Engineer: How does a binder grip a helical surface where small alanines and greasy side chains lie among histidines and charges? It has to cover the nonpolar parts without leaving polar groups stranded. The target is a putative pterin-4-alpha-carbinolamine dehydratase from an unclassified Streptomyces.

Target sequence: MPSDPLSQKEIEDRLRELPGWAFGDDRIERTYRVGTHRDAGALVAHICAVQDELNHHSELTLGYNTVRLSVNSHDAGDVVTEQDFGLAERVEALAPAHGAS

Starting minibinder, 92 residues: NNLERLSEEKKEDVLSIFITVLIVIDGMKGKSERVKELIEEIESYAAMARKNEVYVGDLREVYNVLKDLIESAGQRKRFEDELEEFMAVIGR

The two are predicted to dock like this:
């Protein structure tokens, strides 16, 4: 069953607990910076593993020393839902192990 | 010696082991709550190790956490070489 869309206020409330994440264009997004290109690749690999485990996937962009995530819920009409924040929280938990900021 | 500081090279070897194990196990479906707790603990140690000097005594306890994670996830055979490598780092 698809998750229900979150209101603007609900999104803003959740973002207060996720510094570095931003809402725009019906998506939440964040860019992480790491020390080396190899670190960026490892971070991407870990995020991909978590996304498959959750069965919820983002637009994921690997730069030289950055990783950008942009996500909403297609099955809810391309809007932000609780599933998007669930992914963001999991990535926030794993990011420090990679030296990501 | 518990107060022996790891070289940066050995610290990088340890971090590589943490990350290798985490990528596999964090992606597994149906993880028990115990496995999830151990993932968080290893992630915390890895984050701390990137920011600070690392001492041999700290890693002996972390080895037990890493081994518990691997075994609790049913992955002992897959990672036995990594566990052996970790012990070699600590013993050098």
């Amino acid at each position: 069953m698809p998750s229900d869309p979150l209101s603007q206020k609900e999104i803003e409330d959740r973002l207060r607990e996720l510094p570095g994440w931003a809402f725009g264009d019906d998506r939440i997004e964040r860019t992480y910076r790491v020390g080396t290109h190899r670190d960026a690749g490892a971070l991407v690999a870990h995020i991909c593993a978590v996304q498959d485990e959750l069965n919820h996937h983002s637009e994921l962009t690997l730069g030289y020393n950055t990783v950008r995530l942009s996500v909403n819920s297609h099955d809810a009409g391309d809007v932000v839902t609780e599933q998007d924040f669930g992914l963001a929280e999991r990535v926030e938990a794993l990011a420090p192990a990679h030296g990501a900021s | 010696n518990n107060l022996e500081r790891l070289s940066e090279e050995k610290k990088e070897d340890v971090l590589s082991i943490f990350i290798t194990v985490l990528i596999v196990i964090d992606g597994m479906k149906g993880k028990s709550e115990r496995v999830k707790e151990l993932i968080e603990e290893i992630e915390s140690y890895a984050a701390m190790a990137r920011k600070n000097e690392v001492y041999v005594g700290d890693l002996r306890e972390v080895y037990n956490v890493l081994k518990d994670l691997i075994e609790s996830a049913g992955q002992r055979k897959r990672f036995e070489d990594e566990l052996e490598e970790f012990m070699a780092v600590i013993g050098r």

Analyst: Every structure and binding outcome here comes from computation, and none from measurement. The binder's first two helices and the loop between them face two stretches of the target, roughly D39 to E53 and R90 to G99. Each round modifies the incumbent, the best design so far.

Engineer: Take D26M. In the binder's first helix, D26 rests against target H46, hydrogen-bonds to it and forms a salt bridge with target R90. Does the substitution undermine what the design does well?

Analyst: Yes, predicted binding falls sharply, and no reliable pose emerges. Methionine cannot pair with arginine's charge or match a carboxylate's hydrogen bonding, which probably explains the loss.

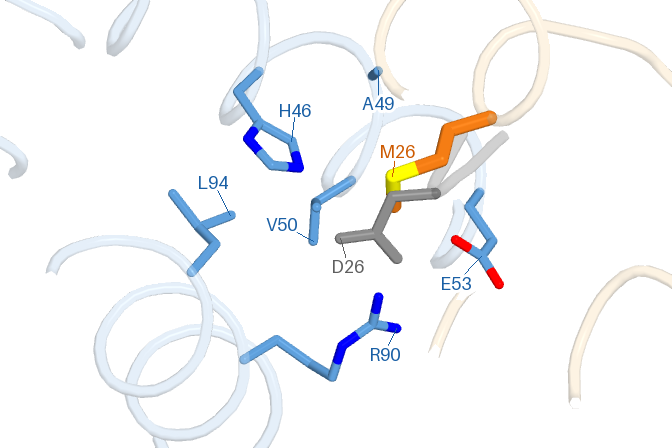
D26M near target H46 and R90, with the old side chain gray, the new one orange and target residues blue. The close-ups each come from a single predicted structure, whose polar contacts are dashed; the text goes by what most predictions agree on, which may be fewer bonds.

Engineer: Also in the first helix, L22 touches target H46, and I23 touches A45 and H46. Which direction does binding move with L22Y/I23F?

Analyst: Steeply downward in the prediction, with the docking left uncertain. Two aromatic rings may crowd the target helix, though I cannot separate their effects.

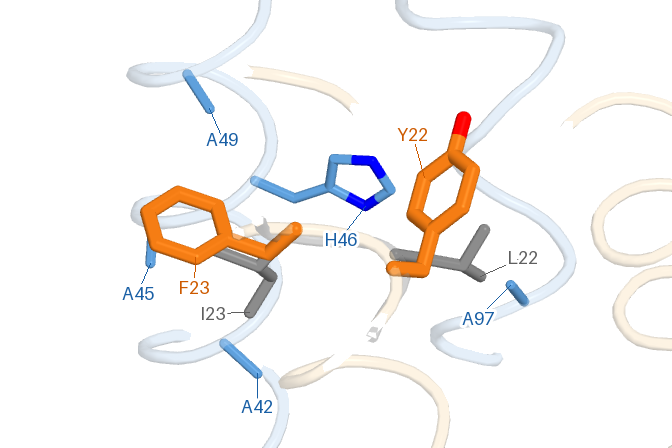
L22Y/I23F beside target A42, A45, H46 and A49.

Engineer: K67, in the binder's third helix, has no lasting target contact. Is K67Y going to bind worse?

Analyst: No, it is predicted to bind better, and it becomes the incumbent. The tyrosine makes no lasting contact either, so the gain has no direct explanation at the interface.

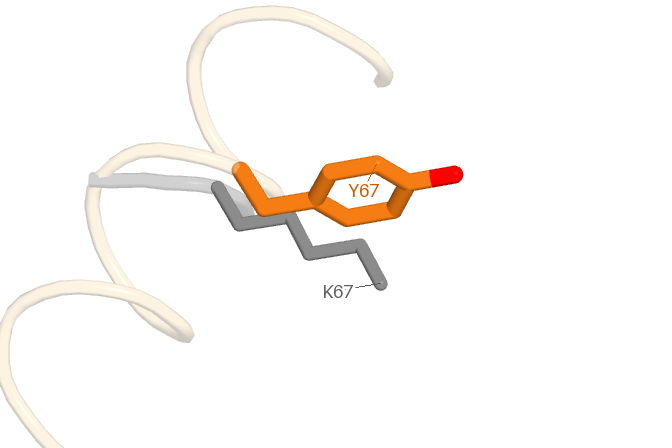
K67Y, with no target residue near enough to draw.

Engineer: D26A trims the side chain that engages target H46 and R90. Is the effect on affinity positive, negative or null?

Analyst: Strongly negative, as modelled. Alanine only grazes target H46, A49 and E53. Binder I23 picks up target A42 and binder E43 picks up H46, but K29 loses target E53 and R50 loses a salt bridge to target D39. Since both a small and a large nonpolar replacement fare badly, the carboxylate itself seems to matter.

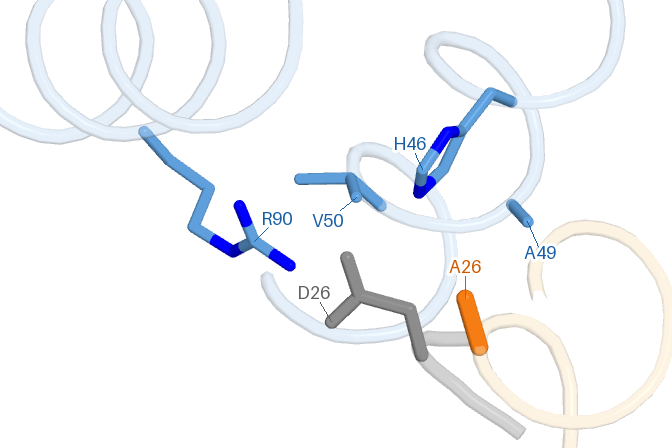
D26A among target H46, A49, V50 and R90.

Engineer: L22 leans on target H46. In the incumbent's second helix, E43 lies against target L94 and A97 and pairs with R90. How does binding shift, if at all, with L22Y/E43Y?

Analyst: The prediction shifts far downward. Y22 touches target H46 and A97, while Y43 covers H46, A93, L94 and A97 but offers R90 no charge. Binder I19 leaves target A97 and H98 for A42, and binder K31 sits near the like-charged R90. The rings may win their contacts by displacing the original fit.

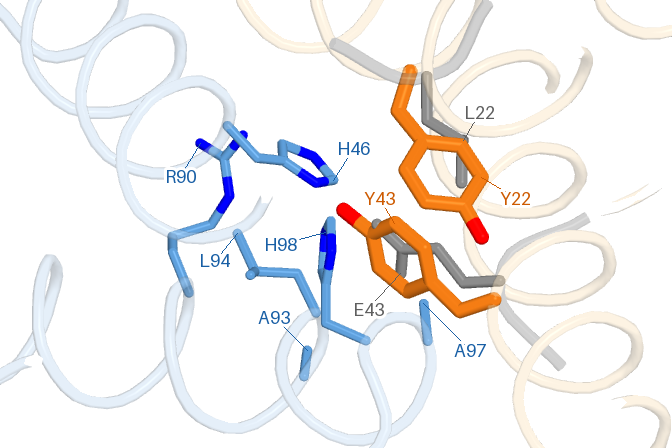
L22Y/E43Y around target H46, R90, L94 and A97.

Engineer: D26 and E43 both form salt bridges with target R90. Is D26Y/E43D expected to keep, gain or lose binding?

Analyst: It is expected to lose a great deal, and its placement is unreliable. Removing D26's carboxylate could suffice, although the shorter acid at 43 may contribute.

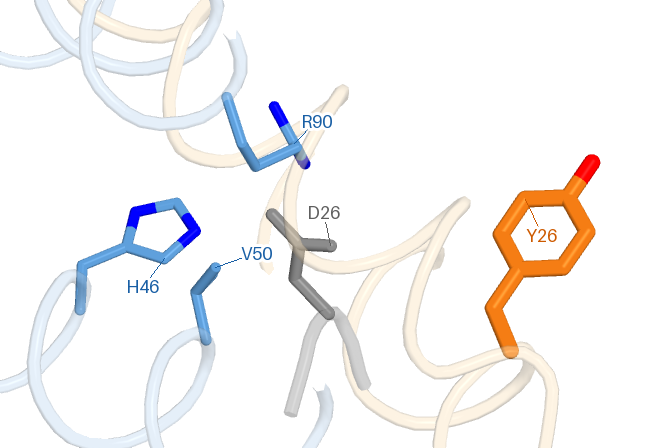
D26Y by target H46, V50 and R90, overlaid on the earlier design's pose.

Engineer: L15, in the first helix, just brushes target A97, while D26 holds H46 and R90. Does L15F/D26P undermine the incumbent?

Analyst: Yes, severely in the model, which finds no convincing arrangement. Proline removes the charge and, lacking a backbone NH, may disturb the helix. The phenylalanine's share is unknown.

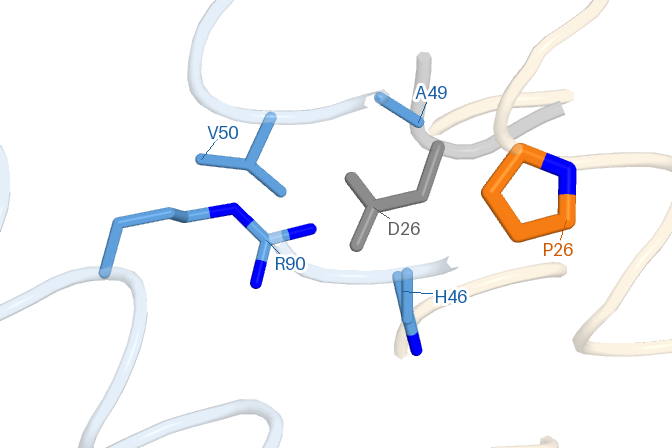
D26P near target H46, A49, V50 and R90.

Engineer: K31, in the binder's loop, forms a salt bridge with target E53. Which way does K31N move binding?

Analyst: Far downward, by prediction, with no dependable pose. Asparagine is shorter and neutral, so the likely cost is that charge pair.

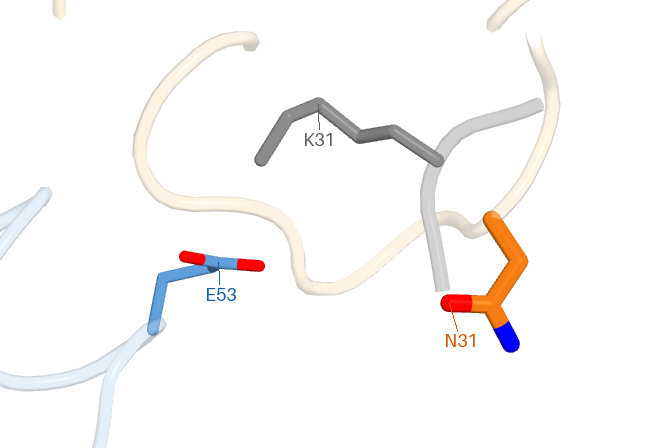
K31N and target E53, overlaid on the earlier design's pose.

Engineer: I23 sits against target A45 and H46. Will I23Y bind worse?

Analyst: Yes, much worse in the prediction, and the complex is poorly defined. Here the aromatic substitution stands alone, suggesting that a spot suited to compact isoleucine has little room for a ring.

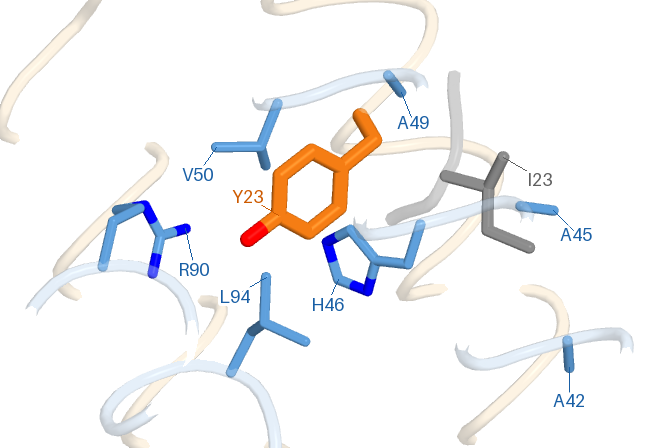
I23Y by target A45, H46 and A49, overlaid on the earlier design's pose.

Engineer: In the second helix, binder A46 touches target A97. R50 pairs with target D39, hydrogen-bonds to the A97 backbone and lies along A97 and H98. What is the effect of A46E/R50F on affinity?

Analyst: The computed effect is heavily negative, with no trustworthy docking. Phenylalanine cannot make arginine's polar bonds, and glutamate brings charge to a nonpolar contact. Either could be responsible.

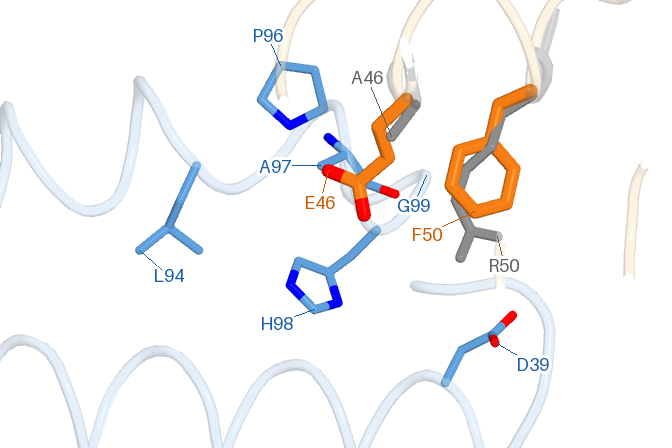
A46E/R50F near target D39, A97 and H98, overlaid on the earlier design's pose.

Engineer: K31 pairs with target E53, and R50 links target D39 to the A97 backbone. Does binding shift with K31R/R50S?

Analyst: It shifts well downward in the model, and the pose is in doubt. Arginine keeps the charge at 31, whereas serine lacks both the charge and reach of R50. I suspect the serine, but the pair does not isolate it.

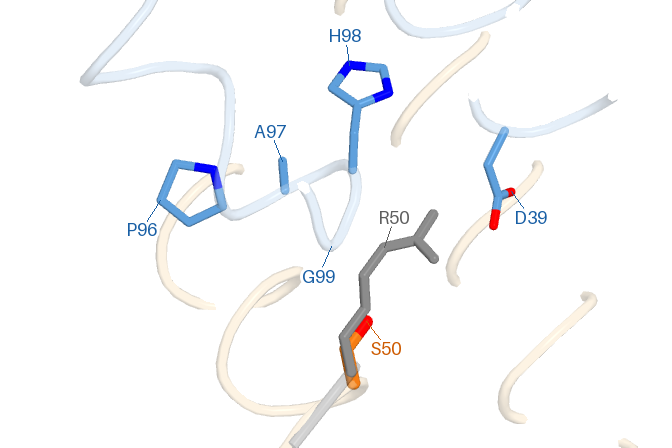
R50S near target D39, A97 and H98, overlaid on the earlier design's pose.

Engineer: I19, in the first helix, nestles against target A97 and H98. Should I19G keep, gain or lose binding?

Analyst: It is predicted to lose much of it. Glycine holds no stable contact, and binder K31 ends up near target R90. Deleting the side chain probably leaves a gap, and glycine also tends to loosen helices.

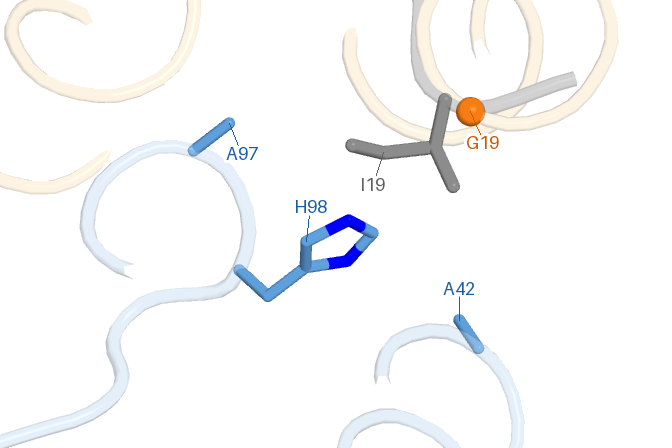
I19G opposite target A42, A97 and H98.

Engineer: L3, in a loop at the binder's N-terminus, has no regular contact with the target. Does L3K undermine the incumbent?

Analyst: No, it builds on it, with better predicted binding, and is carried forward alongside K67Y. The lysine makes no regular contact either. Binder D26 gains a hydrogen bond involving backbone with target R90, while K31 sits near that arginine's like charge. Any benefit appears indirect.

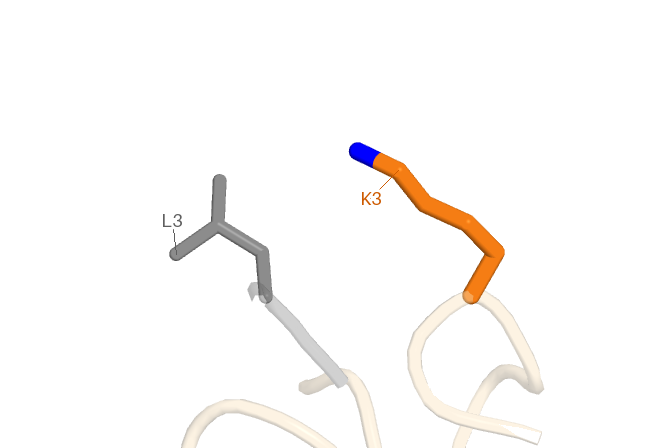
L3K, with the old binder overlaid on the new pose and no target residue in range.

Engineer: E61, in the third helix, also lacks a persistent target contact. Which direction does E61K take binding?

Analyst: Nowhere; the prediction stays about flat, and the incumbent stands. Lysine finds no lasting partner on the target, which may be why reversing the charge matters so little.

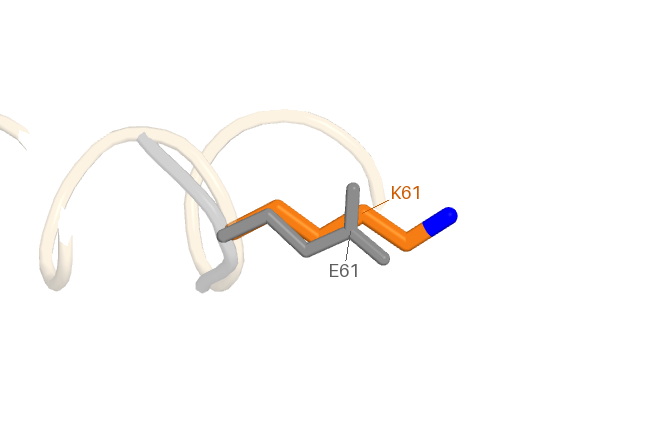
E61K, with no target residue close enough to show.

Engineer: D26 still engages target H46 and R90, and E43 now just rests on L94 and A97. Is D26T/E43D going to bind worse?

Analyst: Yes, far worse as computed. Threonine touches target H46, A49 and V50 but makes none of the aspartate's polar bonds. D43 only skims H46, L94 and A97, and binder K29 loses its hydrogen bond to the E53 backbone. Lost bonds at 26 and lost reach at 43 could both contribute.

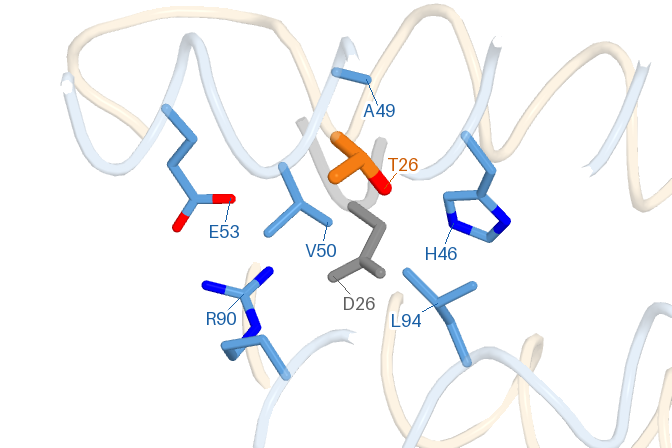
D26T among target H46, A49, V50 and R90.

Engineer: G27, in the first helix, lightly touches target A49 and E53. Loop residue K29 lies against E53 and hydrogen-bonds to the backbone of D52 and E53. Is G27V/K29N positive, negative or null?

Analyst: Very negative for predicted affinity, with no settled pose. Valine may crowd a close approach, and asparagine may fall short of the backbone carbonyls. The two remain entangled.

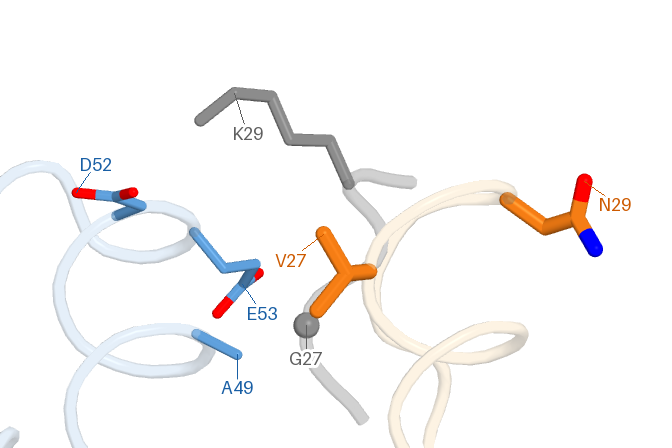
G27V/K29N by target A49, D52 and E53, overlaid on the earlier design's pose.

Engineer: E43 rests on target L94 and A97, while V56, in the third helix, has no consistent contact. How does binding shift with E43M/V56E?

Analyst: Upward in the prediction, making this the incumbent. Methionine covers target A93 as well as L94 and A97, and binder R50 adds contact with G99. E56 has no consistent partner on the target. A flexible nonpolar chain plausibly suits that greasy patch, but the gain belongs to the pair.

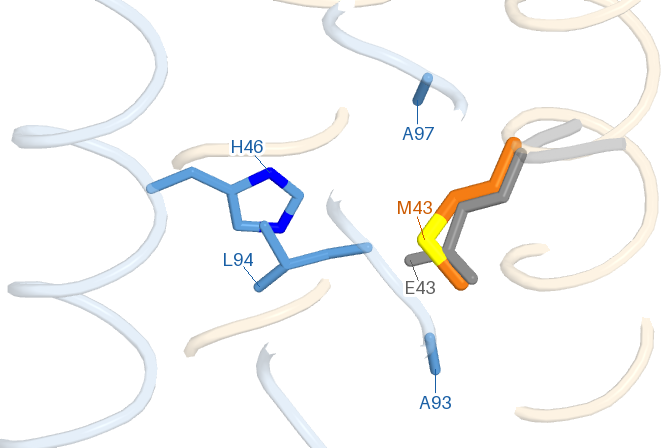
E43M against target H46, A93, L94 and A97.

Engineer: D26 bonds to target H46 and R90, and K29 to the backbone of D52 and E53. Is D26Y/K29R expected to keep, gain or lose binding?

Analyst: A large loss is expected, and the model cannot place the binder with confidence. That matches every other replacement of D26, so it says little about arginine at 29.

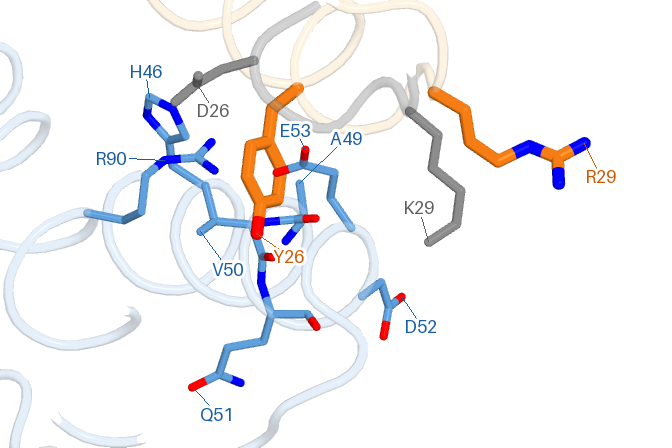
D26Y/K29R near target H46, D52, E53 and R90, overlaid on the earlier design's pose.

Engineer: M43 spans target A93, L94 and A97. Does M43Y undermine that fit?

Analyst: Yes, predicted binding drops, though less drastically than in the other losses. Tyrosine keeps A93 and L94 but gives up A97. Binder L22 gains contact with target H46, while K29 loses its bond to the D52 backbone. A rigid ring probably adapts less well than methionine.

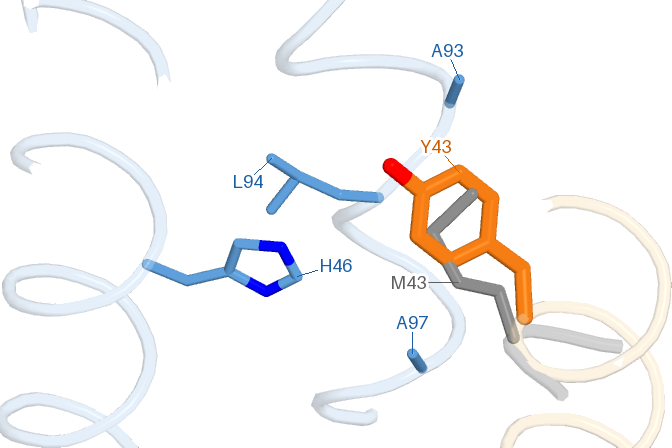
M43Y beside target H46, A93, L94 and A97.

Engineer: Which design comes out best overall?

Analyst: The one carrying L3K/E43M/V56E/K67Y. It is predicted to bind far better than the start, with a confidently modelled interface, although only M43 among those substitutions contacts the target.

Final sequence: NNKERLSEEKKEDVLSIFITVLIVIDGMKGKSERVKELIEEIMSYAAMARKNEVYEGDLREVYNVLYDLIESAGQRKRFEDELEEFMAVIGR

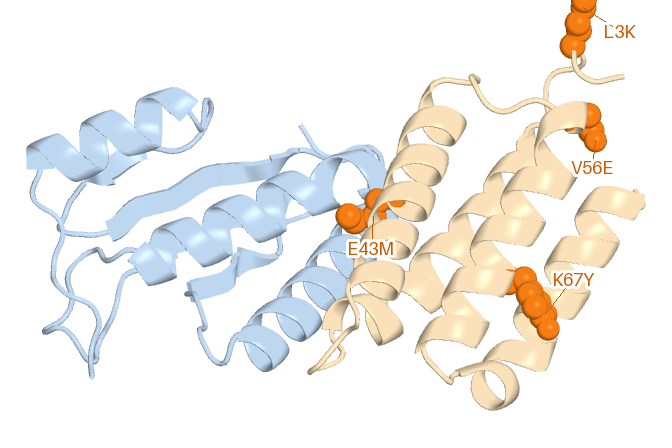
The final complex, with the target pale blue, the binder pale orange and side chains that differ from the start as orange spheres.

Engineer: So what does this target want from a binder?

Analyst: The predictions favor polar anchors around compact nonpolar contacts. The best-supported anchor is binder D26, whose carboxylate serves target H46 and R90. Binder K31 supplies a long, positive partner for target E53. They also favor keeping K29 for the target's D52 and E53 backbone, and R50 for D39 and the A97 backbone, though those two change only in pairs.

For packing, they favor binder I19 against target A97 and H98, I23 against A45 and H46, and flexible methionine at 43 over A93, L94 and A97. Small binder residues A46 and A47 meet target A97 and P96 respectively. The changes to avoid are neutralizing 26 or 31, stripping the side chain from 19, and putting aromatic rings at 23 or 43.